# Side-chain swaps in a nanobody against an ester cyclase

The target was an ester cyclase from Burkholderiales, possibly a single domain of it: MWHTFEQVLRPALSGLRVELHEQLCDGDKVTTRKTIHGVHTGTLAGIAATGRKVAIDAIDIVRVRDGRYVEHWGLNTLQATLAGLRT

The starting binder was this nanobody, numbered sequentially along the chain: QVQLQESGGGLVQAGGSLRLSCAASRSISRFDMMNWYRQPPGMQRELVATILILGGTKYADSVKGRFTISRDRARNTVYLQMNSLKPEDTGVYYCNALDYDFLRMEVESYWGQGTQVTVSS

Backbone model:
Amino acid sequence: MWHTFEQVLRPALSGLRVELHEQLCDGDKVTTRKTIHGVHTGTLAGIAATGRKVAIDAIDIVRVRDGRYVEHWGLNTLQATLAGLRT
Amino acid sequence: QVQLQESGGGLVQAGGSLRLSCAASRSISRFDMMNWYRQPPGMQRELVATILILGGTKYADSVKGRFTISRDRARNTVYLQMNSLKPEDTGVYYCNALDYDFLRMEVESYWGQGTQVTVSS
């Protein structure tokens, strides 16, 4: 999953940046809500560049132990973003 | 590569206070979180306090109400204010930073060398 974002997004989106919205902490878990922004300037999942701005929302939950992320769960809106680019 | 340097440790009588500092060689504004850990003599290292990138804080139950984590982004420094110190707070205190690389979806973990805190009765 993690290397998939680098392999898929970096060649297709220019101006990549992350906007952090909120964080919640309970025990050794941290939840972060964020949006990944970019401009669709290269081929993304087979979709030729559209020049459109994209915003991919994500919620990530990580477990932290001894200064490391030891578990990660996440959901994001990449698939909905791709569907929007095809129209 | 990030270097972290702790300072402010020392010998203090029970009931006293110390402020630890952790200076970073790079901007701390990107770190997903910064932590203070401590290692008591003969024991495993344990989390003491966390400050998250958006400002949320968390404390171990044993230090809640006595210790405060804070940061100064302009000085690239995180602090641990330790009040009402007890002999059981004795240990080596380590600064830790988690730097999140959004594009690679990877976190890098950095540690300082530690600073000794000794609380005598």
């Amino acid at each position: 999953m993690w290397h998939t974002f680098e392999q898929v997004l970096r060649p297709a989106l220019s101006g990549l940046r992350v906007e952090l919205h909120e964080q919640l902490c309970d025990g050794d878990k941290v939840t972060t809500r964020k949006t990944i922004h970019g401009v669709h300037t290269g081929t993304l999942a087979g979709i030729a560049a559209t020049g459109r701005k994209v915003a991919i929302d994500a919620i990530d939950i990580v477990r932290v132990r001894d200064g490391r992320y030891v578990e990660h769960w996440g959901l994001n809106t990449l698939q909905a973003t791709l569907a929007g680019l095809r129209t | 590569q990030v270097q972290l340097q702790e300072s402010g440790g020392g010998l203090v009588q029970a009931g006293g206070s110390l402020r630890l500092s952790c200076a970073a060689s790079r901007s701390i504004s990107r770190f997903d979180m910064m932590n203070w850990y401590r290692q008591p003599p003969g024991m495993q290292r344990e989390l003491v306090a966390t400050i998250l990138i958006l400002g949320g804080t968390k404390y171990a139950d044993s230090v809640k109400g006595r210790f405060t984590i804070s940061r100064d982004r302009a000085r690239n420094t995180v602090y641990l204010q330790m009040n009402s110190l007890k002999p059981e707070d004795t240990g080596v205190y380590y600064c830790n930073a988690l730097d999140y690389d959004f594009l690679r979806m990877e976190v890098e973990s950095y540690w300082g060398q530690g600073t000794q805190v000794t609380v005598s009765s």

Every structure below, and every gain, loss or tie in binding, is a computational estimate rather than a measurement.

## M105G

In silico, the M105G variant's affinity was on par with that of the current lead, the starting nanobody. CDR3 Met105 had rested against target Phe5, whereas glycine only grazed target Trp2 and His3. Methionine therefore seemed dispensable, though new contacts elsewhere may have compensated. The swap was not kept.

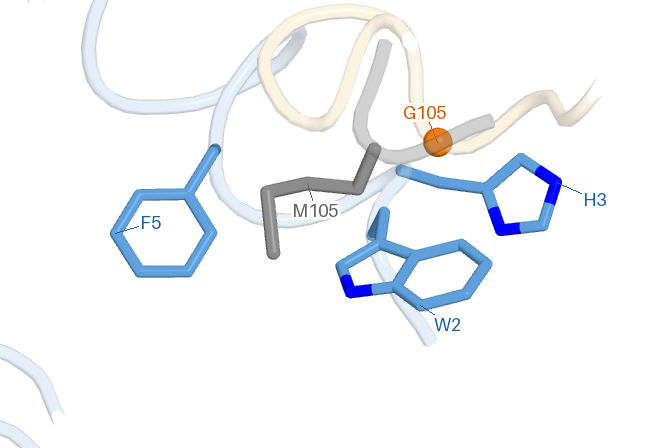
M105G near target Trp2, His3 and Phe5, with the old side chain gray, the new one orange and target residues blue. Each close-up shows one of several predicted models, with close polar atoms joined by dashes; a bond that most other predictions lack is treated as absent in the text.

## L52D and N96Y

Modeling suggested that, upon L52D and N96Y, the binder lost much of its affinity. No reliable complex emerged. CDR2 Leu52 had lain against target Gln23 and Val30, while CDR3 Asn96 just brushed target Gly67. Burying a charge beside valine is probably costly, but the bulky tyrosine could also have been responsible.

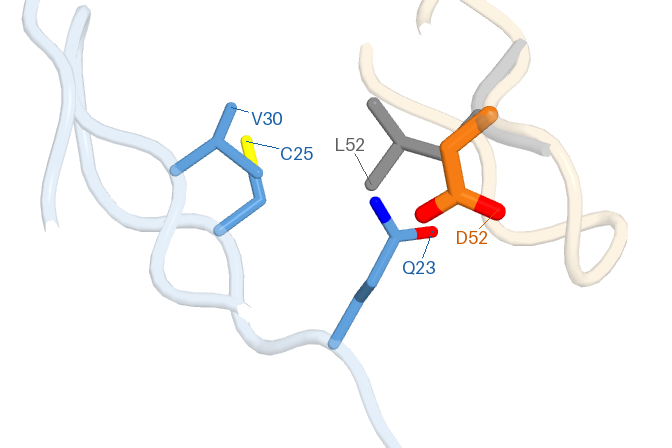
L52D, laid onto the earlier design's pose, with target Gln23, Cys25 and Val30.

## L54Y

In terms of predicted binding, L54Y was a large step backward from the current lead. CDR2 Leu54 had nestled against target Leu20, Glu22 and Gln23, with a backbone hydrogen bond to Gln23. The tyrosine variant could not be placed with confidence, suggesting that this strand had little room for a rigid ring.

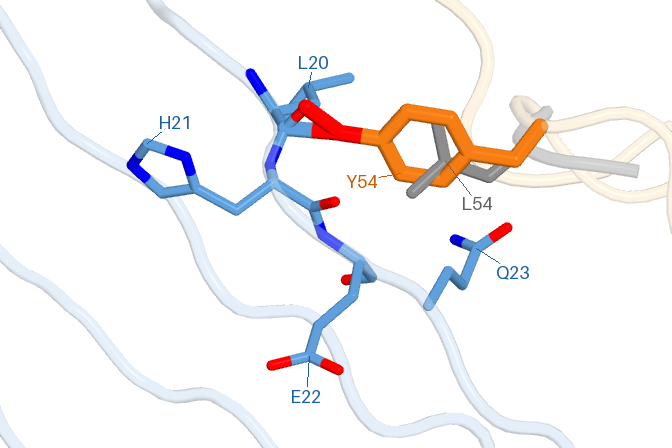
L54Y beside target Leu20, His21, Glu22 and Gln23.

## D32V and F102L

D32V with F102L likely made the nanobody a looser binder than the current lead. CDR1 Asp32 had hydrogen-bonded to target Tyr69; valine merely skimmed target Gln23. In CDR3, Phe102 had touched target Ile36, while leucine met target Val18 and Leu20 and made a backbone hydrogen bond to target Lys34. These gains apparently did not cover the losses, which included binder Leu103's backbone bond to target Glu6.

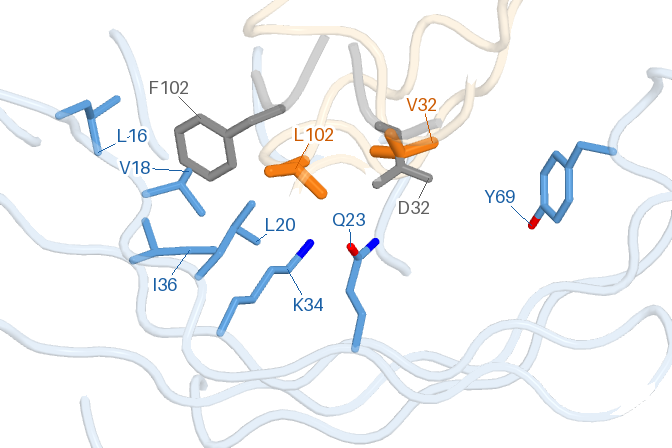
F102L and D32V with target Val18, Leu20, Gln23, Lys34, Ile36 and Tyr69.

## L98N

The forecast for L98N was that recognition of the target would deteriorate sharply. CDR3 Leu98 had covered target Val64, Gly67 and Tyr69, and with asparagine no dependable binding mode appeared. A polar amide is probably a poor partner for this largely nonpolar patch.

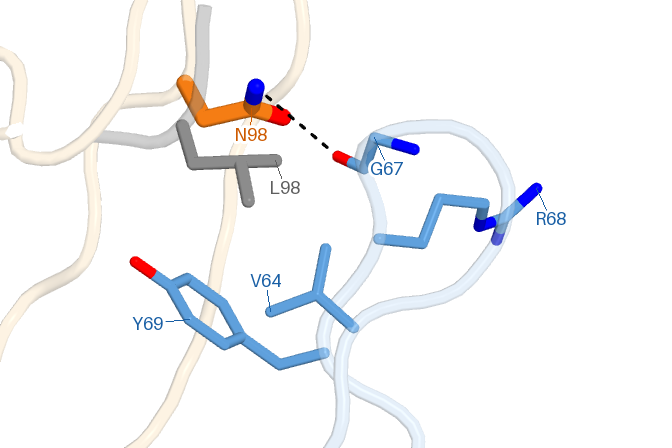
L98N near target Val64, Gly67, Arg68 and Tyr69.

## L54F and E106I

In silico, the affinity of the L54F and E106I variant declined steeply relative to the current lead, and its placement was uncertain. CDR3 Glu106 had scarcely reached target Trp2, so suspicion fell on CDR2 Leu54, where a ring again replaced the leucine lying along target Leu20, Glu22 and Gln23. The isoleucine's effect could not be separated.

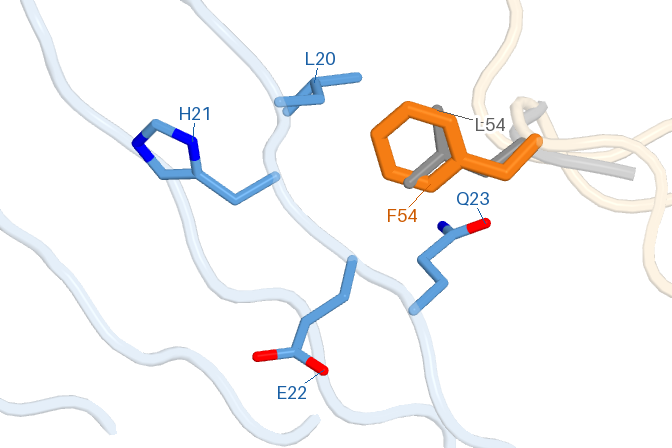
L54F beside target Leu20, His21, Glu22 and Gln23.

## I53V and L98F

Modeling suggested that, upon I53V and L98F, the binder lost affinity. CDR2 Ile53 had leaned on target Leu20; the shorter valine instead made a backbone hydrogen bond to target Gln23. Phe98 kept leucine's partners and added target Arg68, but framework Tyr37 lost its packing against target Gly67. Either shortening one side chain or enlarging the other may have spoiled the fit.

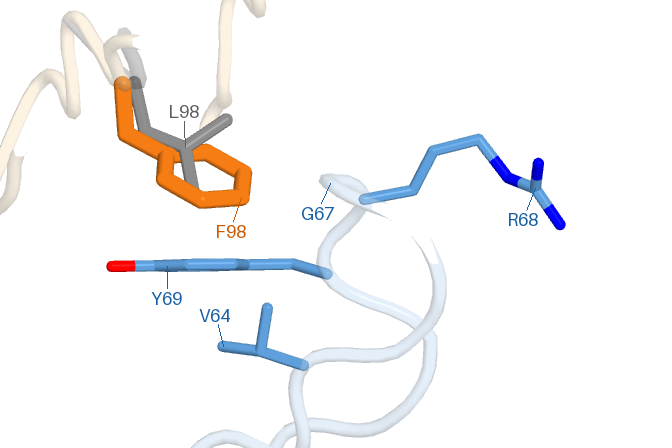
L98F with target Val64, Gly67, Arg68 and Tyr69.

## F102L and R104S

For predicted binding, F102L with R104S was a step backward from the current lead. CDR3 Phe102 and Arg104 had contacted target Ile36 and Glu6, respectively. Leucine only brushed target Lys34 and Asp60, and serine hardly reached target Trp2. Binder Leu103 again lost its backbone bond to target Glu6, suggesting a displaced loop.

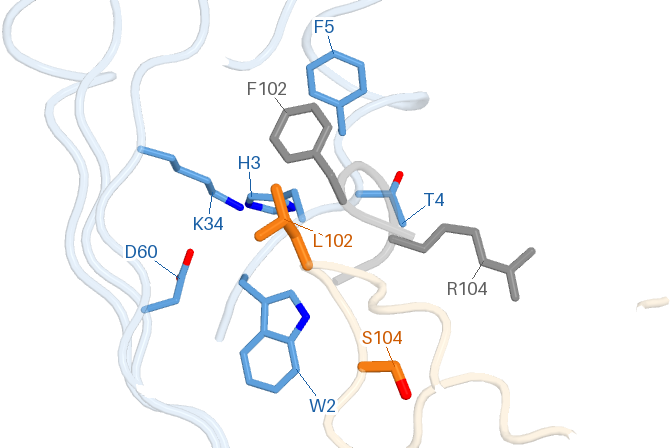
F102L and R104S, with the old binder laid onto the new pose, near target Trp2, Phe5, Lys34 and Asp60.

## L98F and L103E

L98F with L103E likely loosened binding relative to the current lead. Phe98 again added target Arg68 to leucine's contacts. CDR3 Leu103 had touched target Leu16 and bonded backbone to backbone with target Glu6, whereas glutamate held no lasting contact. An acid plausibly suited neither neighbor, although the phenylalanine may have shared the blame.

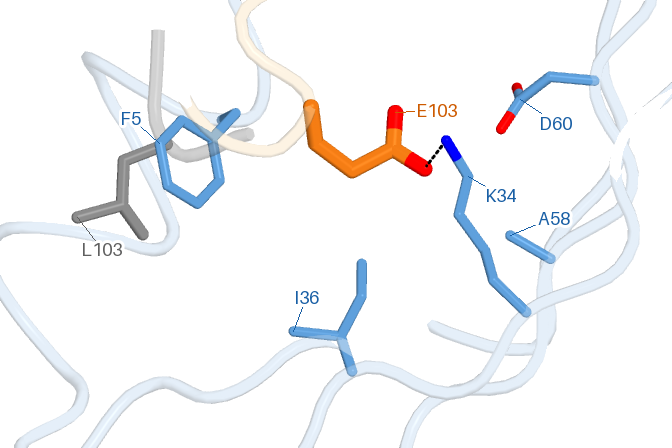
L103E, with the old binder laid onto the new pose, near target Phe5, Lys34, Ile36 and Asp60.

## M33G and L98G

With M33G and L98G, recognition of the target was expected to deteriorate severely. CDR1 Met33 had covered target Val30, Val64 and Tyr69, sharing the last two with CDR3 Leu98. Two glycines presumably left this hydrophobic surface bare, and no trustworthy complex was obtained.

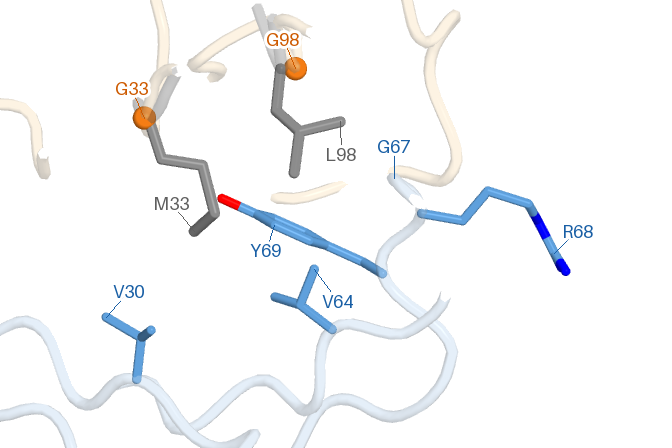
L98G and M33G, laid onto the earlier design's pose, with target Val30, Val64, Gly67 and Tyr69.

## D32F and M105Y

In silico, the D32F and M105Y variant's affinity improved over the current lead. CDR1 Phe32 gave up aspartate's hydrogen bond to target Tyr69 and settled onto target Val30 and Val62. CDR3 Tyr105 kept methionine's contact with target Phe5, added target Lys34, Asp60 and His72, and hydrogen-bonded to Lys34. Binder Phe102 shifted from target Ile36 to Leu20.

Each ring seemed matched to its surroundings, one nonpolar and the other partly polar. Both swaps were carried forward.

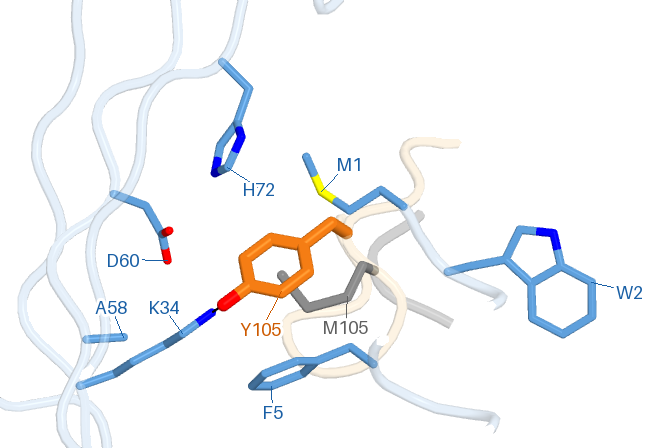
M105Y among target Phe5, Lys34, Asp60 and His72.

## R104S and Y105M

Modeling suggested that, upon R104S and Y105M, the binder retained its affinity. Ser104 still touched target Glu6 but lacked the salt bridge that arginine formed in the current lead. Of tyrosine's partners, Met105 kept only target His72. Such a tie could conceal opposing effects, and the lead stayed unchanged.

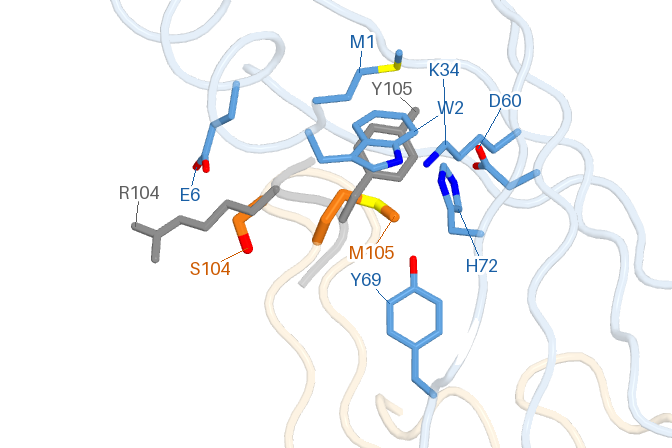
Y105M and R104S with target Glu6, Lys34, Asp60 and His72.

## R104S

In terms of predicted binding, R104S alone was an improvement, and this variant became the current lead. Serine stayed against Glu6 on the target's helix without the salt bridge, and framework Tyr37 gained a hydrogen bond to the backbone of target Asp66. Exposed salt bridges often contribute little, and a smaller residue may have let CDR3 settle.

The previous variant differed from this one only by having methionine at binder position 105, which argued for tyrosine there.

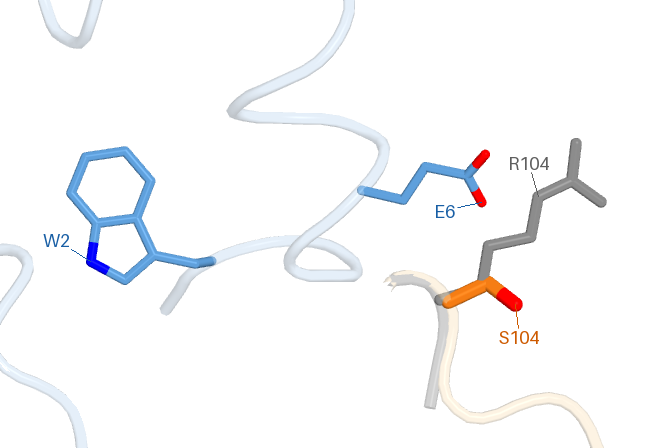
R104S near target Trp2 and Glu6.

## Y100L and V107G

Y100L with V107G likely made the nanobody a tighter binder than the current lead, and both CDR3 swaps were kept. Tyr100 had touched target Val62 and Tyr69, while leucine retained only Tyr69. Val107 had also met target Tyr69; glycine made no persistent contact. Binder Tyr105 gained a hydrogen bond to target Asp60, though Tyr37 lost its new one. Trimming the loop may have eased crowding, but neither swap was tested alone.

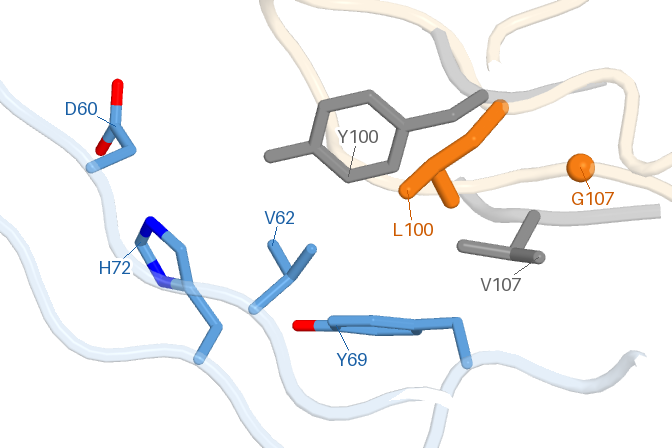
Y100L and V107G with target Asp60, Val62, Tyr69 and His72.

## M33W

Under M33W, recognition of the target was projected to deteriorate greatly. In the current lead, CDR1 Met33 touched target Val64, and tryptophan reached target Val30 and Val62 as well. These contacts did not explain the drop. One possibility was that the indole crowded binder Phe32, which used the same two valines.

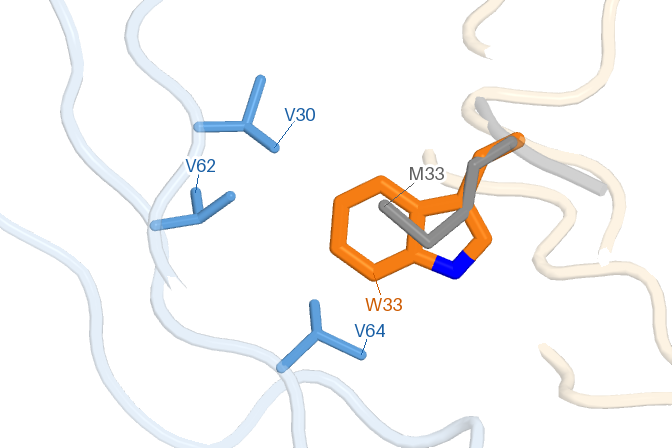
M33W against target Val30, Val62 and Val64.

## K58L and Y105W

In silico, the K58L and Y105W variant's affinity matched that of the current lead, so neither swap was kept. CDR2 Leu58 preserved lysine's contact with target Cys25 but lost its hydrogen bond to the backbone of target Gly27. Trp105 covered the same target Asp60, Val62, Tyr69 and His72 as tyrosine, hydrogen-bonding to His72 instead of Lys34 and Asp60. Either polar aromatic residue appeared to fit.

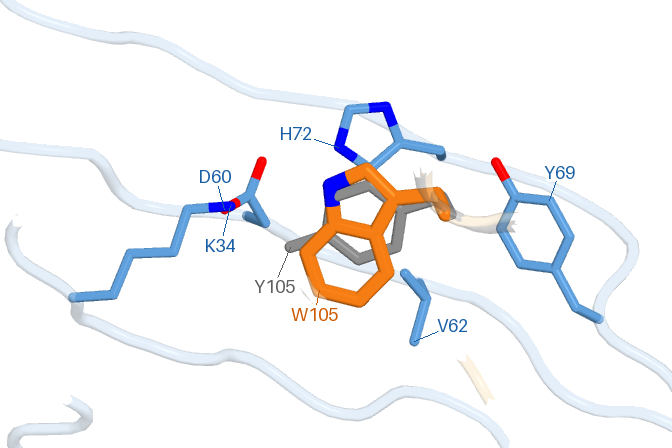
Y105W among target Lys34, Asp60, Val62, Tyr69 and His72.

## What this target wants from a binder

The best design carried D32F, Y100L, R104S, M105Y and V107G, and was predicted to bind far better than the start, with a confidently modeled interface: QVQLQESGGGLVQAGGSLRLSCAASRSISRFFMMNWYRQPPGMQRELVATILILGGTKYADSVKGRFTISRDRARNTVYLQMNSLKPEDTGVYYCNALDLDFLSYEGESYWGQGTQVTVSS

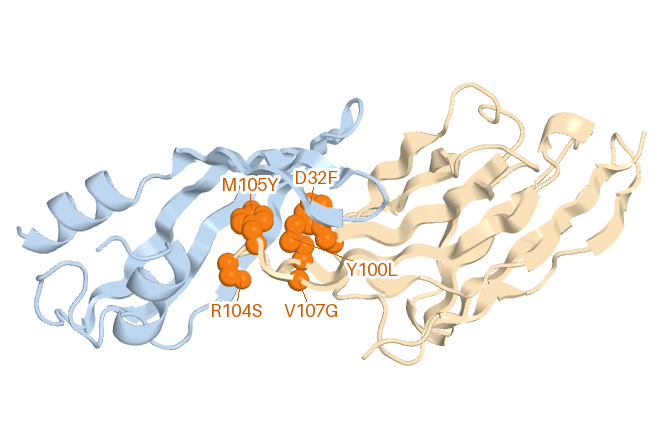
The final complex, with the target pale blue, the binder pale orange and side chains that differ from the start as orange spheres.

The predictions favored nonpolar cover for the target's strands. Binder Phe32, Met33 and Leu98 covered target Val30, Val62 and Val64, while binder Leu52, Ile53 and Leu54 lined the surface around target Leu20 and Gln23. Binder Phe102 and Leu103 extended that cover to target Leu16, Val18, Thr32 and Ile36.

At binder position 105, they favored an aromatic side chain able to hydrogen-bond among target Lys34, Asp60 and His72. With that ring in place, they preferred serine at 104 beside target Glu6, and the smaller pairing of Leu100 and Gly107 near target Tyr69.

The clearest things to avoid were tyrosine at binder position 54, asparagine at 98 and tryptophan at 33, each predicted to be very costly alone. Acids at 52 or 103, phenylalanine at 54 or 98, valine at 32 or 53, leucine at 102 and glycines at 33 and 98 were disfavored only in pairs of swaps, so their individual costs remained uncertain. Overall, the predictions favored a close match of size and polarity over simply adding contacts.